# Tuning a minibinder against a Paracoccaceae host attachment protein

The target was a host attachment protein from Paracoccaceae, or possibly one domain of it: MAMLTSKTWVVVADSERAMILENAGDTRAPVLRQVQRFEAPEVLNAPGGPADQGRDQRTPVEPPDRVRQAAEAMVGDVLARLAKGGFEQLVLVAPPQVLGAIRDRMPVAVKALVKAEVPKTLTKHPLPKVAELVAEALAEA

The starting design was a 64-residue, three-helix minibinder: SDRERRFLDLIREVHRAAIQQGMSSRAAFRFLEEFLRRAKKRGRGDYDALMRALQRLLEALKRR

The two are predicted to dock like this:
Amino acid sequence: MAMLTSKTWVVVADSERAMILENAGDTRAPVLRQVQRFEAPEVLNAPGGPADQGRDQRTPVEPPDRVRQAAEAMVGDVLARLAKGGFEQLVLVAPPQVLGAIRDRMPVAVKALVKAEVPKTLTKHPLPKVAELVAEALAEA
Amino acid sequence: SDRERRFLDLIREVHRAAIQQGMSSRAAFRFLEEFLRRAKKRGRGDYDALMRALQRLLEALKRR
């Protein structure tokens, strides 16, 4: 059974934004505090650039690739920060598609420190609520 | 899978042992990634060879 210790970090993400949080409190009184925030790059429509020559409208096929690429770029930035360390235990909180993207790209040494995953979108929830759900997930891990 | 769980558990133990030897967390991650790269190449990706290499590393780290 794992606990939300002072060396626990939490990633809370969706496809547009992410936060890395630390427990600045202790196990009995956890206090999640932001280490860093990330946002997916803004998806650019095909402005008057090369894709517009000969046509005034953007093709619908481009948005899915650019949205996915933006989310993947954000995940890369999150993982680059995690690779600098500072934690001994990690919890991932994200919708299943984002969890998969994170797991697939994690360096193995970071992946080994993941103790729980919460397949929920909590990026807009109060941090005390996130701490409560994380503590529950760790207890069940 | 059970093999993946054992692998990740052993990696976690090596990381902890490296920290206890005074490595920073960042240095421990770099050390493990390089060790794994070399060990996978030497063992040609064989799981048992990799696990044996990791176990020996863990024992060496704990003796200091």

The site comprised two stretches of the target, Leu82 to Glu88 and Pro107 to Lys115, each part helix and part loop. The binder's first helix lay against target Val108 and Ala112. Its second helix set Phe29 between the two stretches and hydrogen-bonded to the target backbone through Ser25 and Glu33.

Every structure and binding effect here was computed, and none was measured.

## Trial 1: Position 11

Changing Ile11 to Val, in the binder's first helix, improved predicted binding. Both side chains rested against target Ala112, so the contacts did not explain the benefit of losing one carbon. This variant became the current lead.

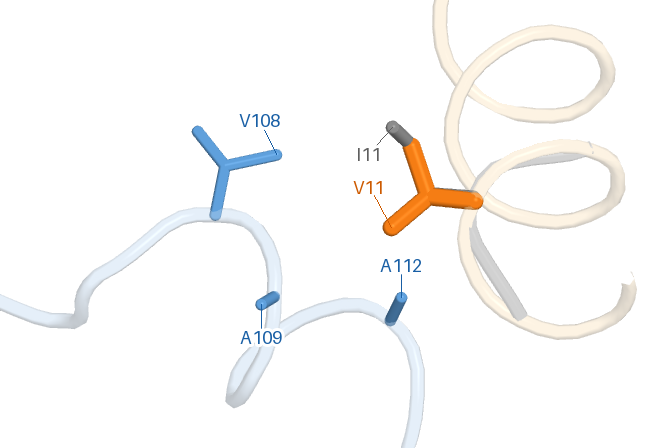
Ile11 to Val, with the old side chain gray, the new one orange, and target Val108, Ala109 and Ala112 blue. In every panel, a dashed line is a polar contact in that particular model; the text goes by what most predictions agree on, which may be fewer bonds.

## Trial 2: Positions 8, 25 and 59

Leu8 to Ile, Ser25 to Ala and Glu59 to Arg together ranked far lower and were dropped. Ile8 still touched target Lys111 and Ala112, and position 59, in the third helix, had no steady contact either way. Ala25 met target Gly86 and Phe87 but lost serine's hydrogen bond to the Gly86 backbone. That loss may have mattered, as may isoleucine's branching close to the helix backbone, but neither was tested alone.

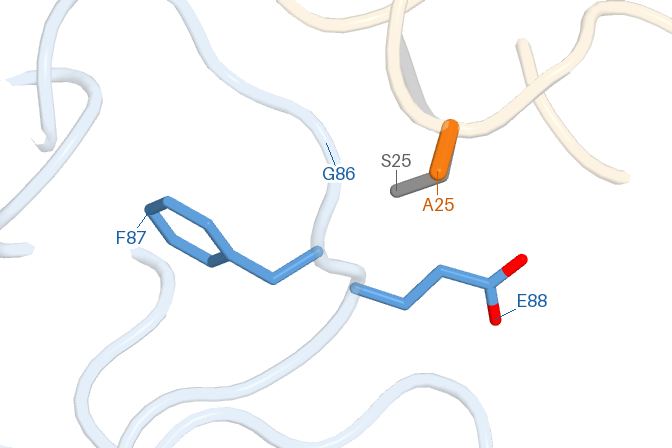
Ser25 to Ala near target Gly86, Phe87 and Glu88, with the old binder laid onto the new pose.

## Trial 3: Positions 4, 8 and 29

The combination of Glu4 to Tyr, Leu8 to Ala and Phe29 to Met was predicted to be helpful. Where Glu4 had only grazed target Lys111, Tyr4 hydrogen-bonded to its backbone. Ala8 kept target Ala112 and let go of Lys111, while Met29 retained all of phenylalanine's partners except target Phe87. Slimmer side chains may have let the helices settle better, though no single mutation could take the credit. All three entered the current lead.

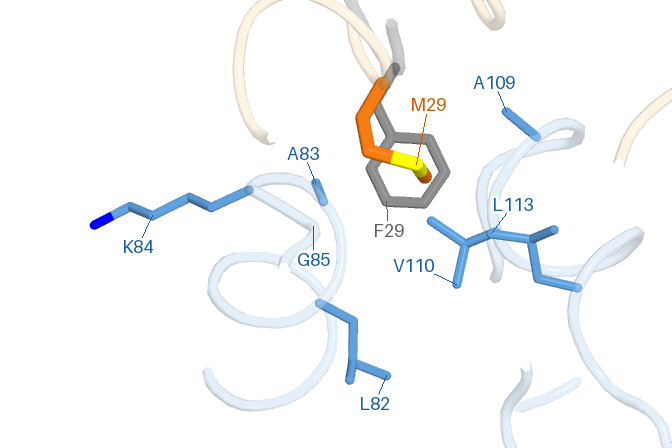
Phe29 to Met among target Ala83, Gly85, Ala109, Val110 and Leu113.

## Trial 4: Positions 4, 15 and 32

Predicted binding fell sharply with Tyr4 to Pro, His15 to Gln and Leu32 to Ser, and the current lead stood. The old residues had engaged target Lys111, Glu88 and Ala109, respectively, but the variant could not be placed reliably. Proline can disrupt a helix and serine offers little nonpolar surface, so either might have contributed.

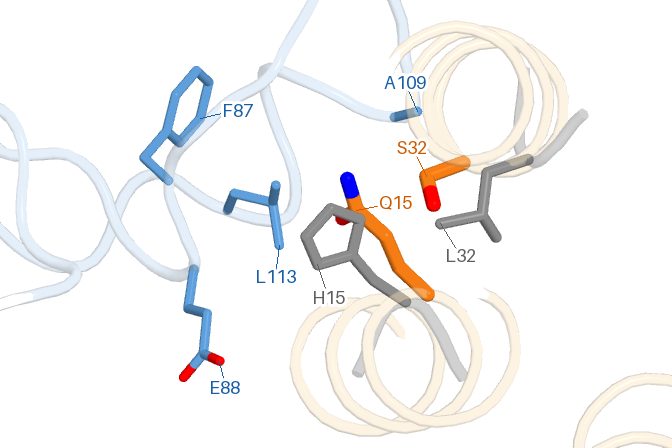
His15 to Gln and Leu32 to Ser, laid onto the earlier pose near target Glu88, Ala109 and Leu113.

## Trial 5: Position 29

Met29 to Leu ranked higher and was carried forward. Methionine had reached target Ala83, Gly85, Ala109, Val110 and Leu113, whereas leucine kept only Val110. Elsewhere, binder Phe7 regained target Val108 and Ser25 recovered its bond to the Gly86 backbone, while binder Tyr4 and Arg26 lost their bonds to the target backbone. The shorter leucine perhaps seated the whole binder better, despite touching less itself.

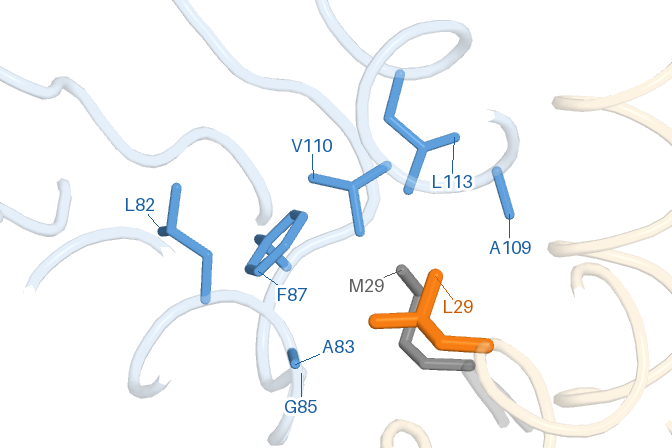
Met29 to Leu near target Ala83, Gly85, Ala109, Val110 and Leu113.

## Trial 6: Position 13

Glu13 to Arg was predicted to be harmless, but brought no gain and was not kept. Neither side chain made steady contact with the target, which probably explained why the first helix tolerated this charge reversal.

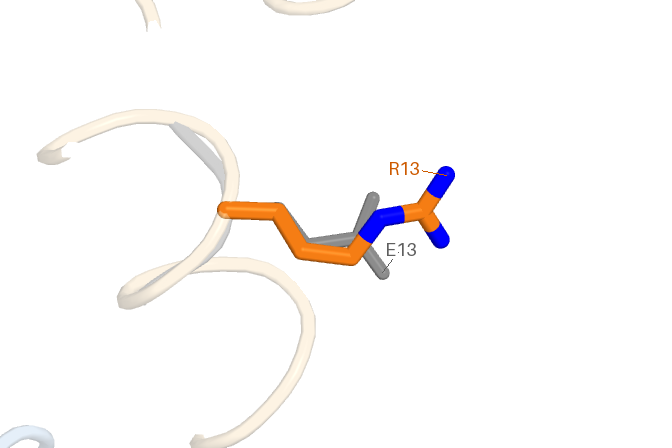
Glu13 to Arg, with no target residue close enough to be drawn.

## Trial 7: Positions 3, 8 and 27

With Arg3 to Ala, Ala8 to Ile and Ala27 to Glu, the design ranked far below the current lead and was discarded. Positions 3 and 27 had no lasting target contacts, and Ile8 touched target Ala112 as alanine had. However, binder Arg12 lost target Leu113, and binder Arg16 lost its salt bridge to Glu88. The bulkier isoleucine may have shifted the first helix, although the other mutations could have acted indirectly.

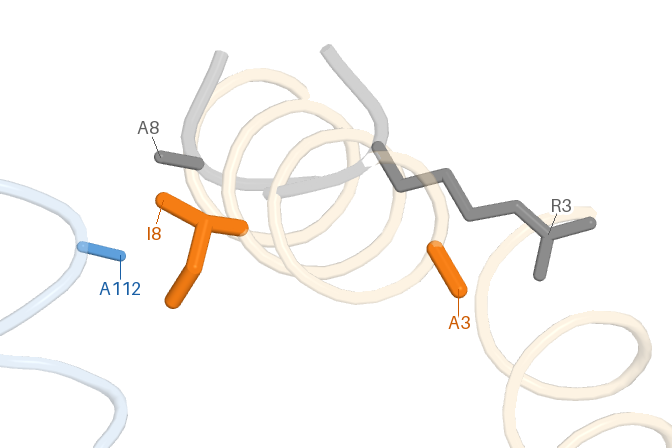
Ala8 to Ile and Arg3 to Ala, with target Ala112.

## Trial 8: Position 36

Leu36 to Val, in the second helix, left predicted binding essentially unchanged, so leucine stayed. It had leaned on target Ala109, whereas valine only brushed Val108. Binder Leu29 picked up Ala109, possibly making up the difference.

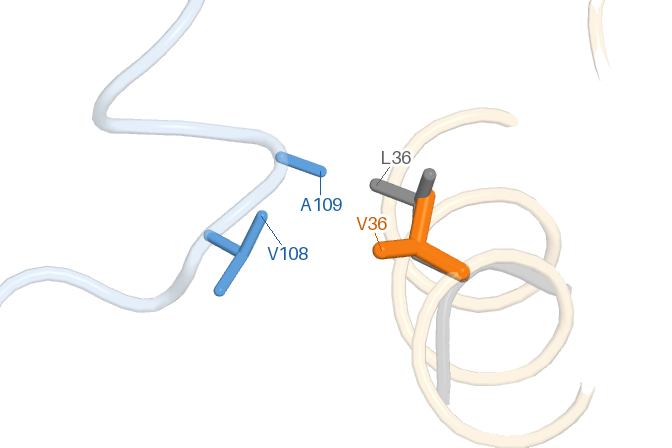
Leu36 to Val beside target Val108 and Ala109.

## Trial 9: Position 15

His15 to Asn ranked about level with the current lead and was not adopted. From the first helix, histidine had touched target Glu88 and Leu113, while the smaller asparagine reached only Leu113. Contact with Glu88 from this position therefore seemed dispensable.

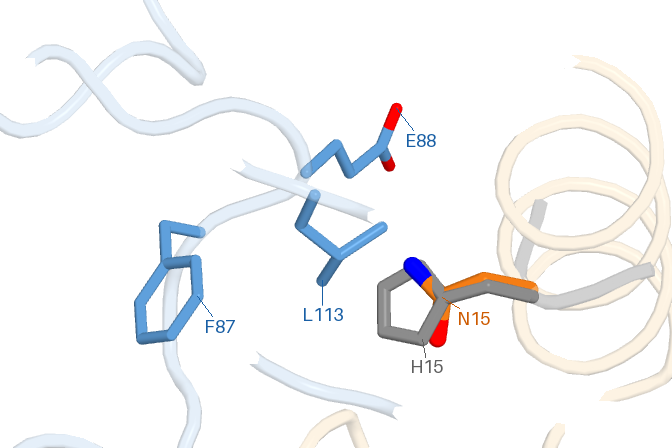
His15 to Asn near target Phe87, Glu88 and Leu113.

## Trial 10: Position 33

Glu33 to Leu was predicted to be very harmful and was rejected. The glutamate had nestled against target Pro107 and Val108 and hydrogen-bonded to the backbone of Val108 and Ala109. With leucine, no dependable binding arrangement emerged. Backbone amides at the start of a helix are natural partners for a carboxylate, so a nonpolar side chain probably removed an anchor.

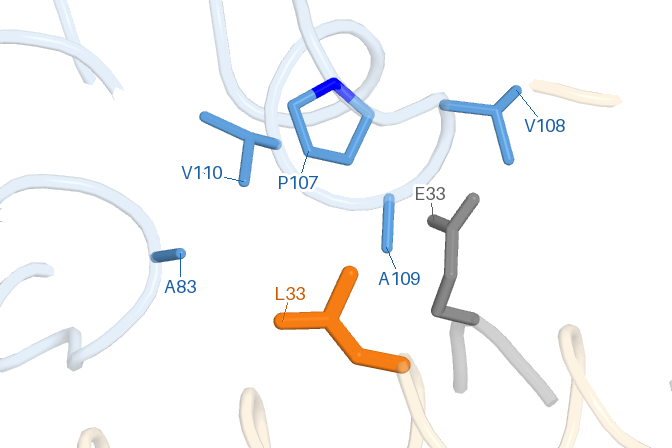
Glu33 to Leu near target Pro107, Val108, Ala109 and Val110.

## Trial 11: Position 15

His15 to Arg reduced predicted binding, and histidine remained. Arginine kept target Glu88 and Leu113 and added a hydrogen bond to the Phe87 backbone, but binder Arg16 lost its salt bridge to Glu88. The adjacent arginines may have interfered with each other, outweighing the new bond.

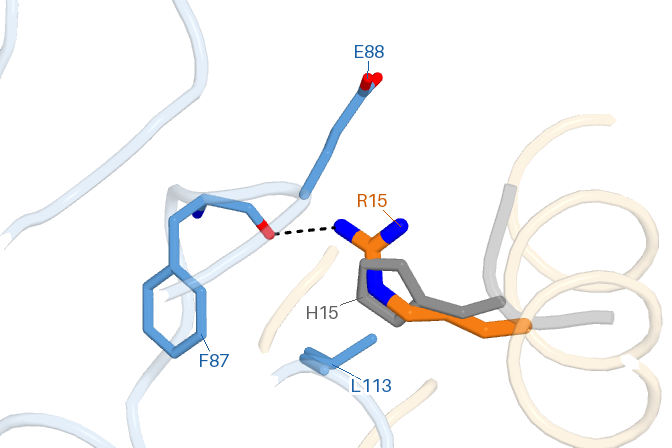
His15 to Arg beside target Phe87, Glu88 and Leu113.

## Trial 12: Position 15

His15 to Ile ranked lower and was set aside. Isoleucine held target Leu113 but not Glu88, and binder Leu36 lost target Ala109. Since asparagine had given up Glu88 harmlessly, the likelier problem was a branched, nonpolar side chain beside that charged residue.

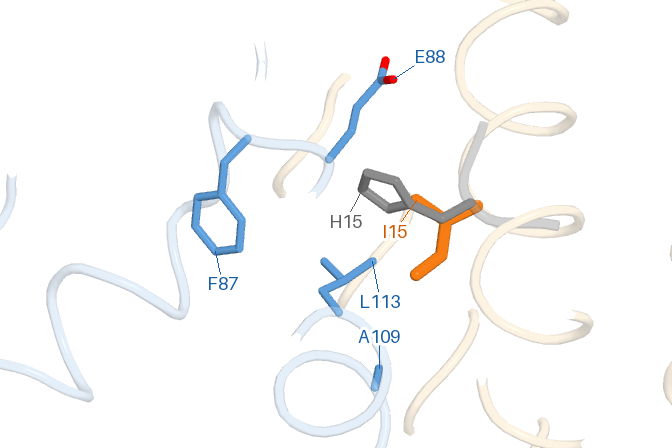
His15 to Ile near target Phe87, Glu88, Ala109 and Leu113.

## Trial 13: Positions 8, 46 and 63

Together, Ala8 to Ile, Asp46 to Ser and Arg63 to Ala greatly reduced predicted binding, and none was kept. Loop positions 46 and 63 had no steady target contact before or after. Ile8 still met target Ala112, but, as in trial 7, binder Arg12, Arg16 and Ser25 lost contacts with target Leu113, Glu88 and Gly85, respectively. The repetition cast suspicion on isoleucine without isolating it.

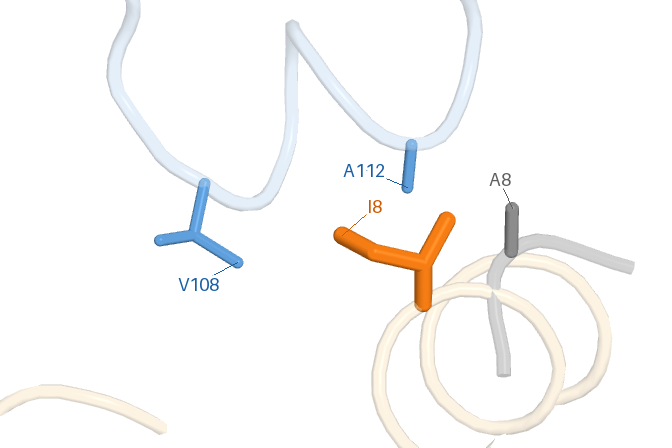
Ala8 to Ile beside target Val108 and Ala112.

## Trial 14: Position 12

Arg12 to Lys made little difference to predicted binding, and the current lead held. Arginine had hydrogen-bonded to the backbone of target Ala112 while sitting near the like-charged Lys115. Lysine bonded to target Gln89 instead, and both touched Leu113, suggesting a roughly even trade.

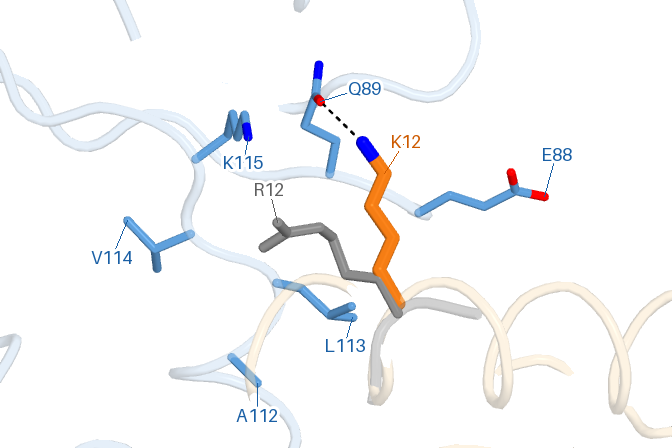
Arg12 to Lys near target Gln89, Ala112, Leu113 and Lys115.

## Trial 15: Positions 15, 20 and 53

A variant carrying His15 to Arg, Gln20 to Ala and Ala53 to Gly ranked far lower and went no further. Arg15 again bonded to the backbone of target Phe87 while the Arg16 salt bridge disappeared. Binder Glu33 and Leu36 also lost packing against target Val108 and Ala109. Positions 20 and 53 had no steady target contacts, but glycine may have loosened the third helix, adding to the predicted cost of Arg15.

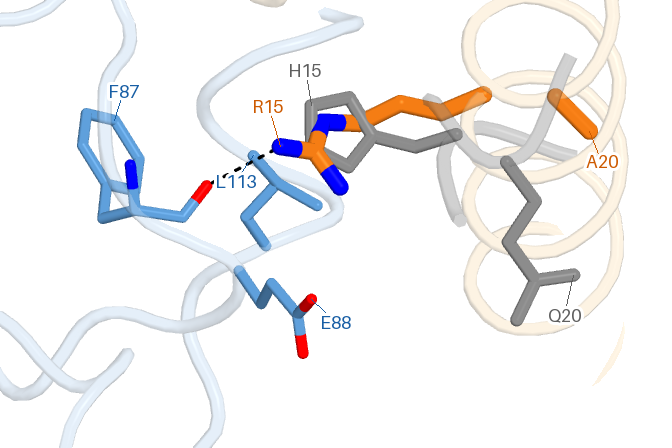
His15 to Arg and Gln20 to Ala, with target Phe87, Glu88 and Leu113.

## Trial 16: Position 12

Arg12 to His was predicted to be harmless, with no gain to carry forward. Histidine kept target Leu113 and exchanged the Ala112 backbone bond for hydrogen bonds to Lys115 and the Glu88 backbone. Removing the positive charge near Lys115 thus brought no evident net benefit.

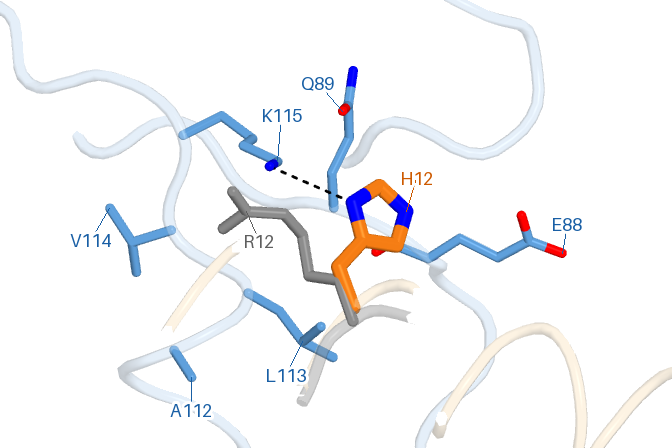
Arg12 to His near target Glu88, Ala112, Leu113 and Lys115.

## The final design and what the predictions favored

The best design overall came from trial 5: SDRYRRFADLVREVHRAAIQQGMSSRAALRFLEEFLRRAKKRGRGDYDALMRALQRLLEALKRR

It carried Glu4 to Tyr, Leu8 to Ala, Ile11 to Val and Phe29 to Leu. It ranked far above the start, with a confidently predicted interface.

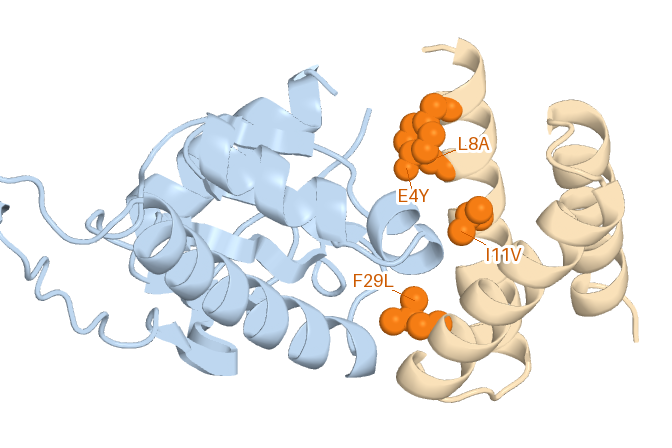
The final complex, with the target pale blue, the binder pale orange, and side chains that differ from the start as orange spheres.

The predictions favored compact nonpolar side chains against the target's helical surface: binder Ala8 and Val11 on Ala112, and Leu29 on Val110. Binder Phe7 and Leu36 covered target Val108 and Ala109, with valine tolerated at 36. Tyr4 ended without a steady contact, leaving its value uncertain.

Around that patch, they favored polar anchors, most clearly binder Glu33 on the backbone of target Val108 and Ala109. Binder Ser25 on the Gly86 backbone and Arg16 paired with Glu88 had less direct support. Position 12 accepted arginine, lysine or histidine, each touching target Leu113 while hydrogen-bonding nearby, and position 15 preferred a modest polar residue, histidine or asparagine.

The predictions argued against leucine at 33 and arginine or isoleucine at 15. They also cautioned against isoleucine at 8 and proline or glycine within the helices, although those appeared only alongside other mutations.